# Substitutions in a minibinder against a DNA polymerase V subunit

The target is the autoproteolytic subunit of translesion error-prone DNA polymerase V from Pseudomonadota.

Target sequence: MFGHFVPLPDAPRQYLPIDSTKVSAGFPSPAADYVDRSLDINEYLVRNPVSTFFFPVEGDSMEGAEIFDGDILVVDRSIKASHGHIVVAFVNGERLVKRLYHRAGKVALVAENSKYPPLVIHDGNELTVWGVVVGRFKRMV

Starting minibinder sequence: MKIKKYMLKLYEIDEDGEPEKVTAILFSAETEEEKNKKIKEAYENALKPAKFMVNELGVDLDKIEIKLELLN

In silico complex, binder last:
Amino acid sequence: MFGHFVPLPDAPRQYLPIDSTKVSAGFPSPAADYVDRSLDINEYLVRNPVSTFFFPVEGDSMEGAEIFDGDILVVDRSIKASHGHIVVAFVNGERLVKRLYHRAGKVALVAENSKYPPLVIHDGNELTVWGVVVGRFKRMV
Amino acid sequence: MKIKKYMLKLYEIDEDGEPEKVTAILFSAETEEEKNKKIKEAYENALKPAKFMVNELGVDLDKIEIKLELLN
């Protein structure tokens, strides 16, 4: 069975400082550095807790989207899927993680790794978009 | 020794002329010979989804671009 995790209900909030240091830093903006801003990573990543699920990633089919083996996907079932979204979907009973192509009346699921063939959704195929990938994370140590 | 990382990206050019990435392949190489071999393989692999876009999705060939990018 394809497994997933859910966010803890009523998880304690853990607001930690967010550093506003910029990529092109010569001078930080005085108002933009350590303002009274903090971030709870769970709240940041999980905007709709009752509709959000975590999925571990296995394999290399989404590396072009910088989604790698061992990542955890954040998947929101309340978002309507549209062209360009990365989705968890069922096609003929198989659960897949792919990028949704929906243009000019054509629907396909495309790996972010061109060595994997795209899957065109024709009449007679069943496609159910289970949820939209809104983020990912990985513990590095 | 420095391992260089590359991404070969396949784009569809939309009606506004903006490139939208459809798929890609990531690879690494240590030597120029390895780089050239893997570039050829990556390009051959990208032709399959490019042909799919033309034949199955009806995308005009002149709206498809393939670009190689050095990541490091």
């Amino acid at each position: 069975m394809f497994g997933h995790f859910v966010p803890l209900p009523d998880a304690p909030r853990q607001y930690l400082p967010i550093d506003s240091t910029k990529v092109s830093a010569g001078f930080p903006s005085p108002a933009a550095d350590y303002v009274d801003r903090s971030l709870d990573i769970n709240e940041y990543l999980v905007r709709n807790p009752v509709s959000t699920f975590f999925f571990p990633v296995e394999g290399d089919s989404m590396e072009g989207a910088e989604i790698f083996d061992g990542d955890i996907l954040v998947v929101d079932r309340s978002i309507k899927a549209s062209h360009g979204h990365i989705v968890v979907a069922f096609v003929n009973g198989e659960r897949l993680v792919k990028r949704l192509y929906h243009r000019a009346g054509k629907v396909a699921l495309v790996a972010e790794n061109s060595k994997y063939p795209p899957l065109v959704i024709h009449d007679g195929n069943e496609l159910t978009v289970w949820g939209v990938v809104v983020g990912r994370f990985k513990r590095m140590v | 020794m420095k391992i260089k990382k590359y991404m070969l990206k396949l784009y569809e050019i939309d009606e506004d002329g903006e490139p939208e990435k459809v798929t890609a392949i990531l690879f690494s190489a240590e030597t120029e010979e390895e780089k050239n071999k893997k570039i050829k393989e990556a390009y051959e692999n990208a032709l399959k989804p490019a042909k799919f876009m033309v034949n199955e999705l009806g995308v005009d060939l002149d709206k498809i671009e393939i670009k190689l990018e050095l990541l490091n």

All structures and binding effects described here are computational predictions, not measurements.

## Asn45 to His and Leu57 to Met

In the binder's helix, Asn45 grazes target Ser114 and Lys115, while Leu57 rests against target Tyr101 and Lys106. With His45 and Met57, predicted affinity appears lower than that of the starting design, which remains the baseline. The mutant has no reliably modelled binding mode, so contacts cannot explain the loss.

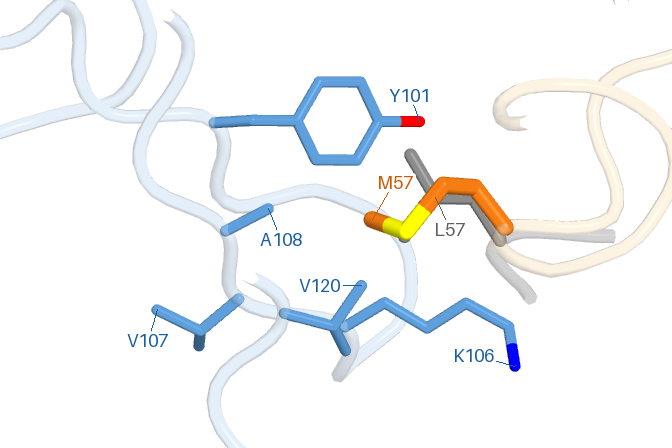
Leu57 to Met, with the old side chain gray, the new one orange, and target residues including Tyr101 and Lys106 blue. In every panel, a dashed line is a polar contact in that particular model; the description keeps to bonds found in a majority of the models.

## Phe52 to Leu and Glu56 to Ile

Binder Phe52, also helical, lies against target Pro118 and Val120, and binder Glu56 skims target Lys106, Val120 and His122. Once they become Leu and Ile, the predicted interaction is undermined. No dependable complex emerges. Losing the aromatic ring may matter, but neither substitution is isolated.

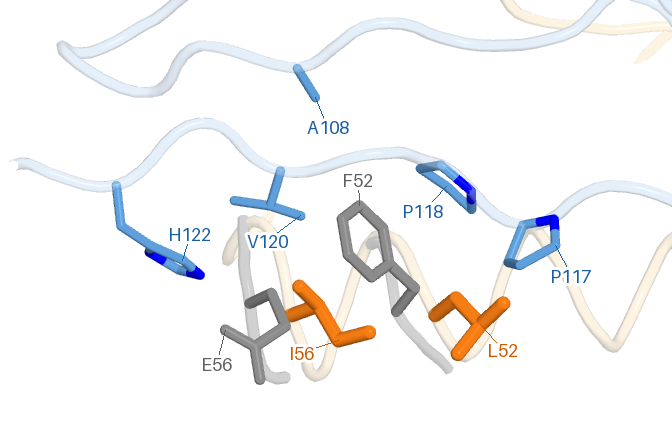
Phe52 to Leu and Glu56 to Ile, near target Pro118, Val120 and His122.

## Val22 to Ile, Asn45 to His and Glu56 to Lys

Val22, on the binder's second strand, brushes target Val110, Ala111 and Glu112. Changing it to Ile, with His45 and Lys56 in the helix, reads as a loss in computed affinity. The mutant's placement is uncertain. It shares His45 with the first mutant, which casts suspicion on that residue without proving it responsible.

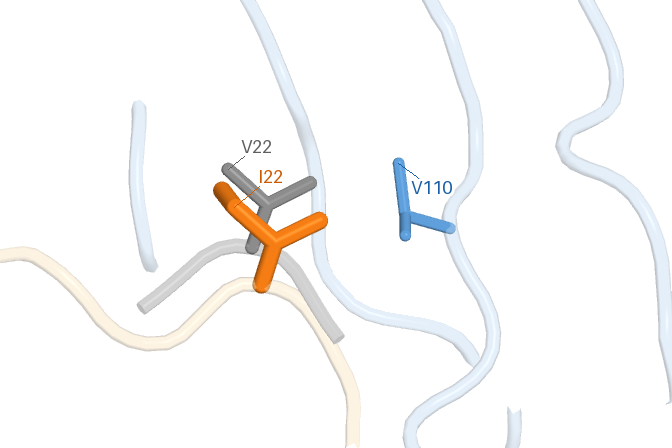
Val22 to Ile, beside target Val110.

## Glu12 to Met

Consider Met in place of Glu12, a residue of the binder's first strand that lies against target Tyr101 and Arg103, hydrogen bonding to the former and forming a salt bridge with the latter. Relative to the baseline, predicted affinity is lowered. The new contacts are unresolved, but an uncharged methionine probably cannot replace the carboxylate's polar interactions.

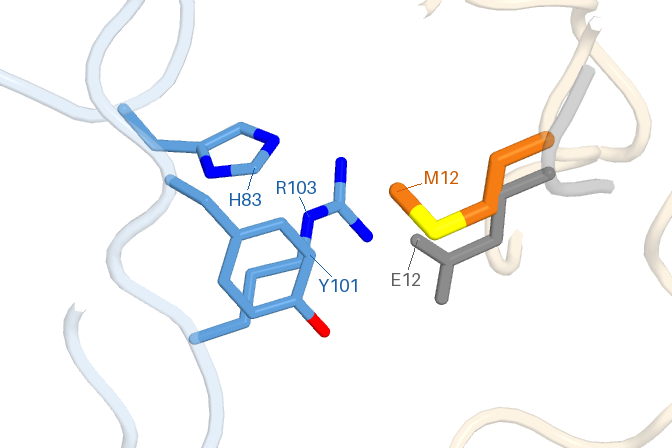
Glu12 to Met, with target His83, Tyr101 and Arg103.

## Ala24 to Gly, Glu56 to Lys and Leu57 to Met

Ala24, on the binder's second strand, makes backbone hydrogen bonds with target Asn113 and Ser114. It becomes Gly, while binder Glu56 and Leu57, both near target Lys106, become Lys and Met. The computed verdict is improved binding, and this mutant becomes the baseline.

Lys56 makes a backbone hydrogen bond to target Lys106, and Met57 keeps leucine's partners. Gly24 has only glancing contacts. Binder Thr23 loses its interactions with target Asn113 and Ser114, while binder Ile25 and Asn45 settle against that serine. The gain may reflect this collective rearrangement, since Lys56 and Met57 each also occur in a poorer mutant.

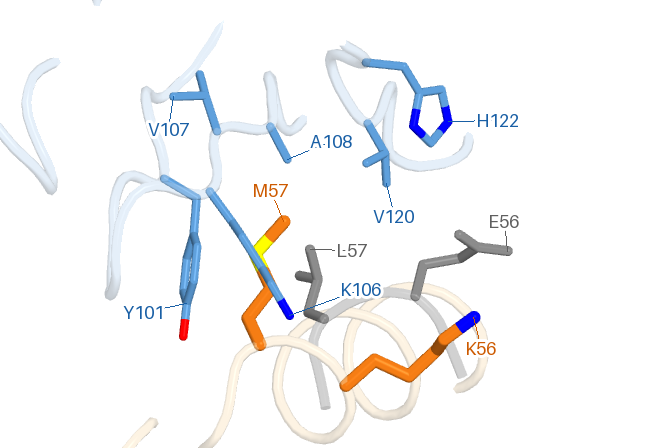
Leu57 to Met and Glu56 to Lys, near target Tyr101, Lys106 and Val120.

## Asp14 to Asn and Val22 to Ile

Asp14, on the binder's first strand, has no persistent partner, and binder Val22 now leans on target Tyr101. What Asn14 and Ile22 together do to predicted binding is strengthen it greatly, and both are carried forward.

Asn14 only grazes target Arg103, and Ile22 skims target Arg99, Val110 and Glu112. Binder Phe52 and Met57 gain contact with target Ala108, while binder Asn45 leaves target Ser114. The helix may be better seated, although these contacts hardly explain so large a gain.

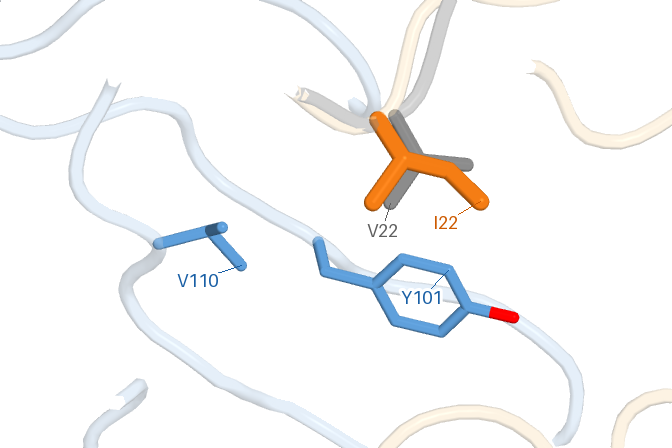
Val22 to Ile, with target Tyr101 and Val110.

## Asn14 to Glu and Phe52 to Trp

Binder Asn14 sits at the edge of target Arg103, and binder Phe52 covers target Ala108, Pro118 and Val120. The mutant with Glu14 and Trp52 shows lower predicted affinity than the baseline.

Glu14 forms a salt bridge to target Arg103, but binder Glu20 loses its own bridge there and its hydrogen bond to target His83. Trp52 shifts onto target Pro117 and Pro118. Competition for the arginine or an oversized ring could be responsible.

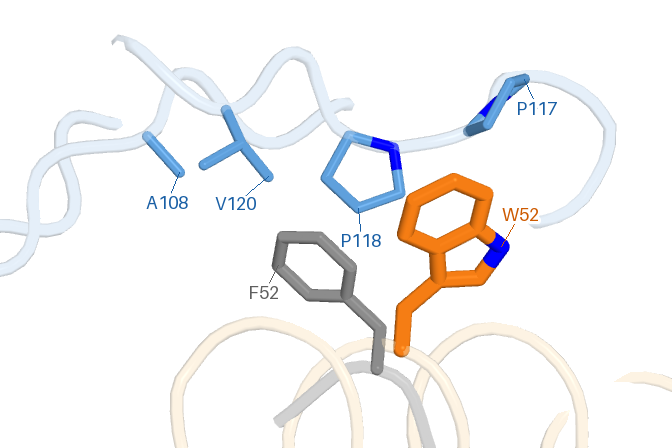
Phe52 to Trp, with target Ala108, Pro117, Pro118 and Val120.

## Pro49 to Phe

Pro49, in the binder's helix, touches target Ser114 and Pro118 in the starting design but has no lasting contact in the baseline. Once it becomes Phe, the modelled interaction is strengthened, giving a new baseline.

Phe49 lies against target Val110 and Pro118. Binder Met57 reaches target Val120 and binder Asn45 regains target Ser114, although binder Phe52 leaves target Ala108. Added nonpolar contact probably helps, and removing proline may also regularize the helix.

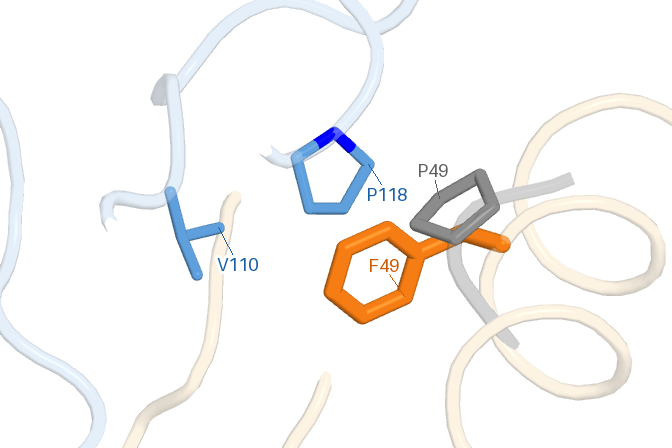
Pro49 to Phe, with target Val110 and Pro118.

## Lys21 to His

Lys21, on the binder's second strand, forms a salt bridge with target Glu112 and a hydrogen bond to the target Gly64 backbone, despite the like charge of nearby target Arg99. The prediction for His is a loss in affinity.

His21 touches Arg99 and hydrogen bonds to Glu112, but the salt bridge and Gly64 bond disappear. Binder Glu12 and Glu20 also lose contacts. Histidine is likely too short and too weakly charged to replace lysine.

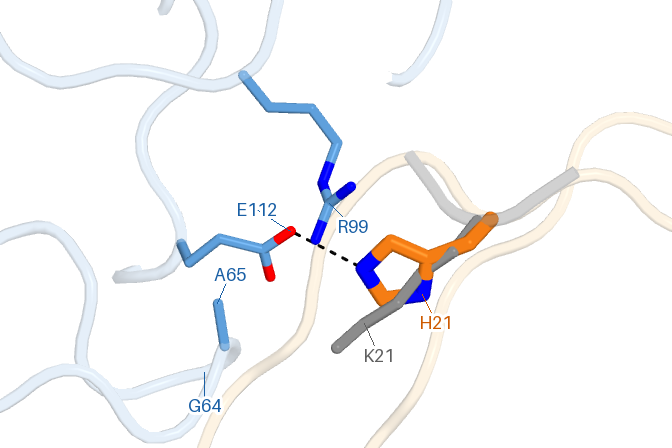
Lys21 to His, with target Gly64, Arg99 and Glu112.

## Glu15 to Met

Consider Met in place of Glu15, a binder loop residue that scarcely reaches target Arg103. Predicted affinity is neither appreciably raised nor lowered, and the baseline is kept. Met15 finds no stable partner, suggesting that this position contributes little.

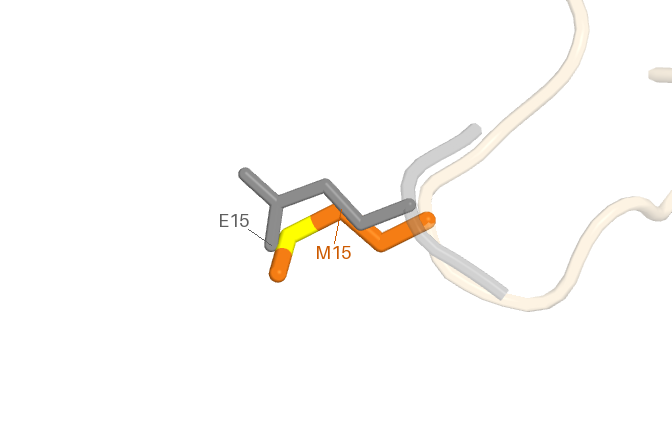
Glu15 to Met, with no target residue near enough to be drawn.

## Lys21 to Glu

This substitution reverses the charge of binder Lys21, the partner of target Gly64 and Glu112. The computed verdict is sharply reduced binding, with no trustworthy arrangement of the complex. Although target Arg99 might attract an acid, repulsion from Glu112 and loss of the hydrogen bond donor probably dominate.

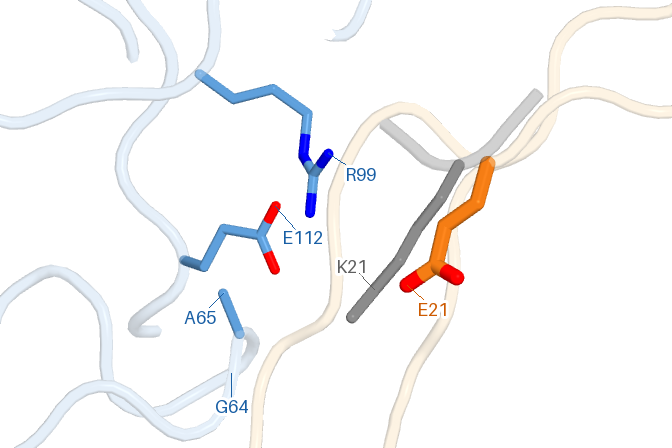
Lys21 to Glu, with target Gly64, Arg99 and Glu112.

## Met7 to Lys, Thr23 to Leu and Met57 to Ile

On the binder's strands, Met7 touches target Gly64 and Thr23 hydrogen bonds to the target Ala111 backbone. Binder Met57 spans target Tyr101, Lys106, Val107, Ala108 and Val120. The effect of Lys7, Leu23 and Ile57 on predicted binding is to weaken it severely.

Lys7 gains a salt bridge to target Glu66. Leu23 rests on target Glu112, Asn113 and Ser114 without threonine's hydrogen bond, and Ile57 trades target Val107 and Val120 for Pro118. The missing hydroxyl or the branched side chain at 57 may outweigh the new contacts, but the effects cannot be separated.

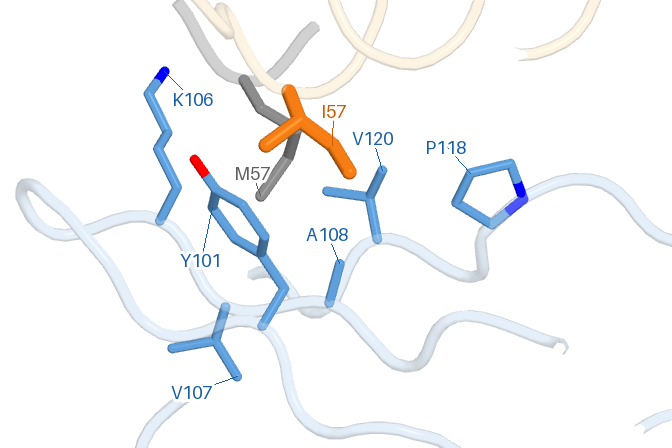
Met57 to Ile, near target Tyr101, Val107, Pro118 and Val120.

## Phe52 to Ile

Binder Phe52, replaced here by Ile, contacts target Pro118 and Val120. The mutant's computed affinity appears far below the baseline's. Ile52 keeps only Pro118, and the binder's strands gain hydrogen bonds to target Asn113 while losing the one to target His83. Taken with the Leu and Trp mutants, this suggests that phenylalanine's size and flat shape suit the patch.

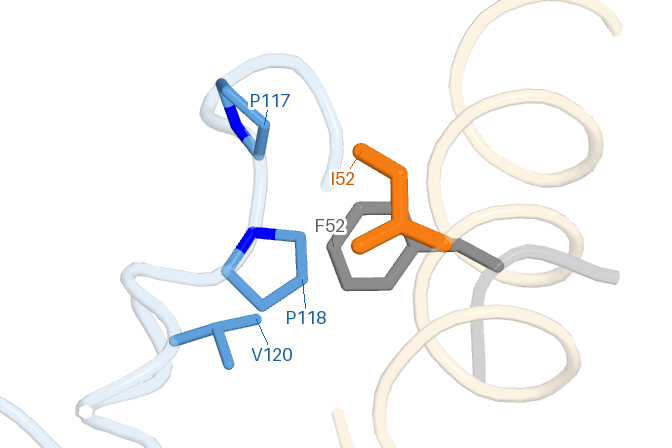
Phe52 to Ile, with target Pro117, Pro118 and Val120.

## Glu12 to Trp

Binder Glu12 still engages target Tyr101 and Arg103. Once it becomes Trp, the predicted interaction is badly undermined. Trp12 lies against Arg103 alone, and binder Glu15 takes up a salt bridge to that arginine. As with Met, the likely deficit is a carboxylate placed to serve both target residues.

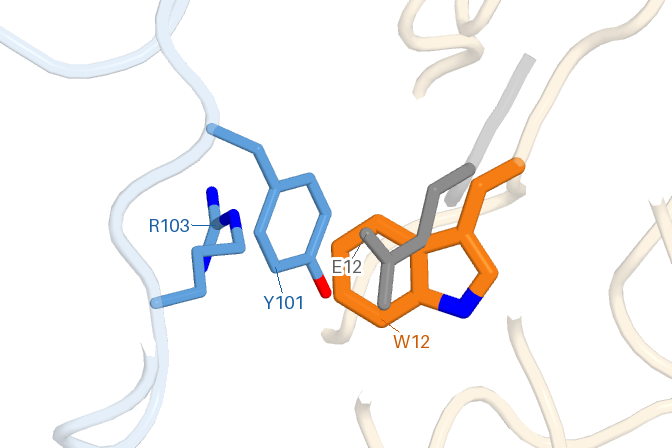
Glu12 to Trp, with target Tyr101 and Arg103.

## Met7 to Leu and Leu26 to Asn

Binder Met7 meets target Gly64, and Leu26, on the binder's second strand, meets target Glu63 and Phe68. Introducing Leu7 and Asn26 reads as a loss in modelled affinity. Both keep the same partners, so contacts do not explain it, although a polar amide may suit Phe68 less well than leucine does.

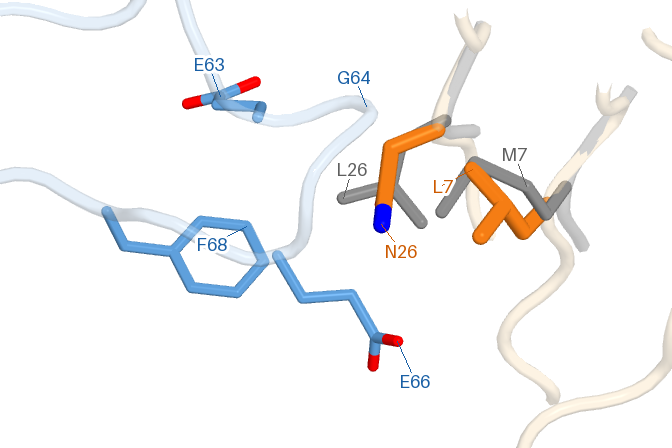
Leu26 to Asn and Met7 to Leu, near target Glu63, Gly64 and Phe68.

## Gly24 to Tyr, Ile25 to Gln and Met53 to Glu

Binder Gly24 now makes a backbone hydrogen bond to target Glu112, binder Ile25 touches target Ser114, and Met53 in the binder's helix touches target Tyr101. With Tyr, Gln and Glu in their places, predicted affinity is greatly lowered relative to the baseline. No credible complex is obtained. Crowding at 24 and lost nonpolar contact at 25 or 53 are all plausible causes.

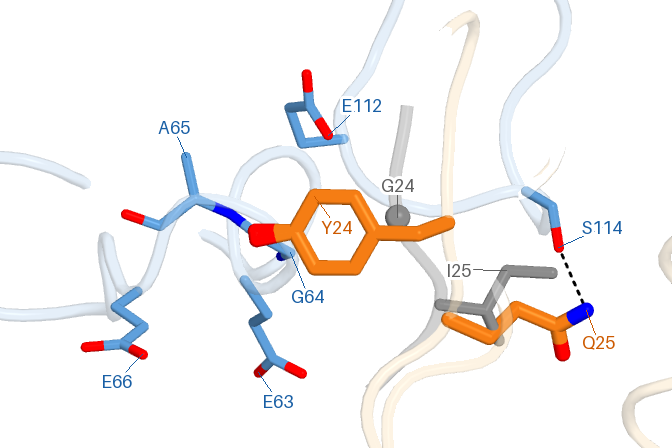
Gly24 to Tyr and Ile25 to Gln, near target Gly64, Glu112 and Ser114.

## Phe49 to Leu

Binder Phe49 covers target Val110 and Pro118. The computed verdict on Leu is essentially unchanged binding, and Phe is retained. Leu49 touches only Pro118, suggesting that the earlier gain owes more to contact there, or to removing the binder's proline, than to an aromatic ring.

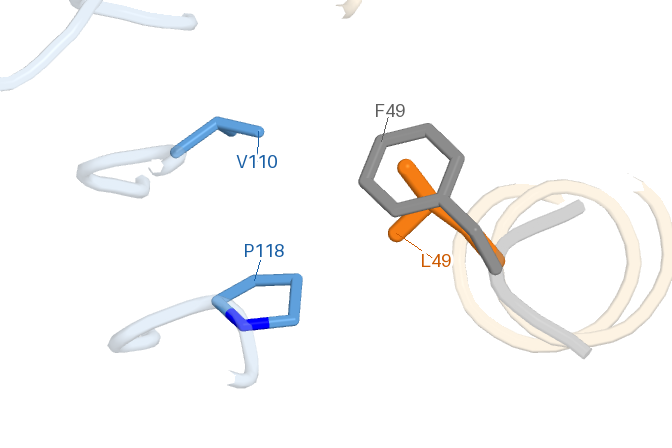
Phe49 to Leu, with target Val110 and Pro118.

## The resulting design

The best design combines Asp14 to Asn, Val22 to Ile, Ala24 to Gly, Pro49 to Phe, Glu56 to Lys and Leu57 to Met. Its interface is modelled with confidence, and its predicted binding is far better than that of the start.

Final sequence: MKIKKYMLKLYEINEDGEPEKITGILFSAETEEEKNKKIKEAYENALKFAKFMVNKMGVDLDKIEIKLELLN

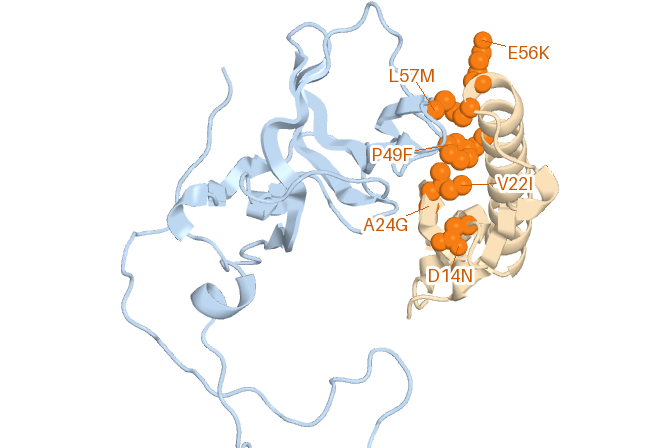
The whole final complex, with the target pale blue, the binder pale orange and the substituted side chains as orange spheres.

## What the predictions favor

The predictions favor a binder helix that lays nonpolar side chains across target Tyr101, Ala108, Pro118 and Val120. Phe is preferred at binder position 52, whereas Phe or Leu serves at 49. Flexible Met at 57 makes broad contact, although its benefit, like those of Asn14, Ile22, Gly24 and Lys56, is not established separately.

On the binder's strands, the models favor Glu12 for target Tyr101 and Arg103, and Lys21 for target Gly64 and Glu112. Binder Glu20 also appears worth preserving, since several poorer mutants lose its bond to target His83. Less direct evidence supports Thr at 23, a small residue at 24 and nonpolar residues at 25, 26 and 53.

The changes to avoid are nonpolar replacements for Glu12, removal or reversal of the charge at 21, and aliphatic or probably bulkier replacements for Phe52. A new salt bridge is no assurance of better predicted binding when established contacts are lost alongside it.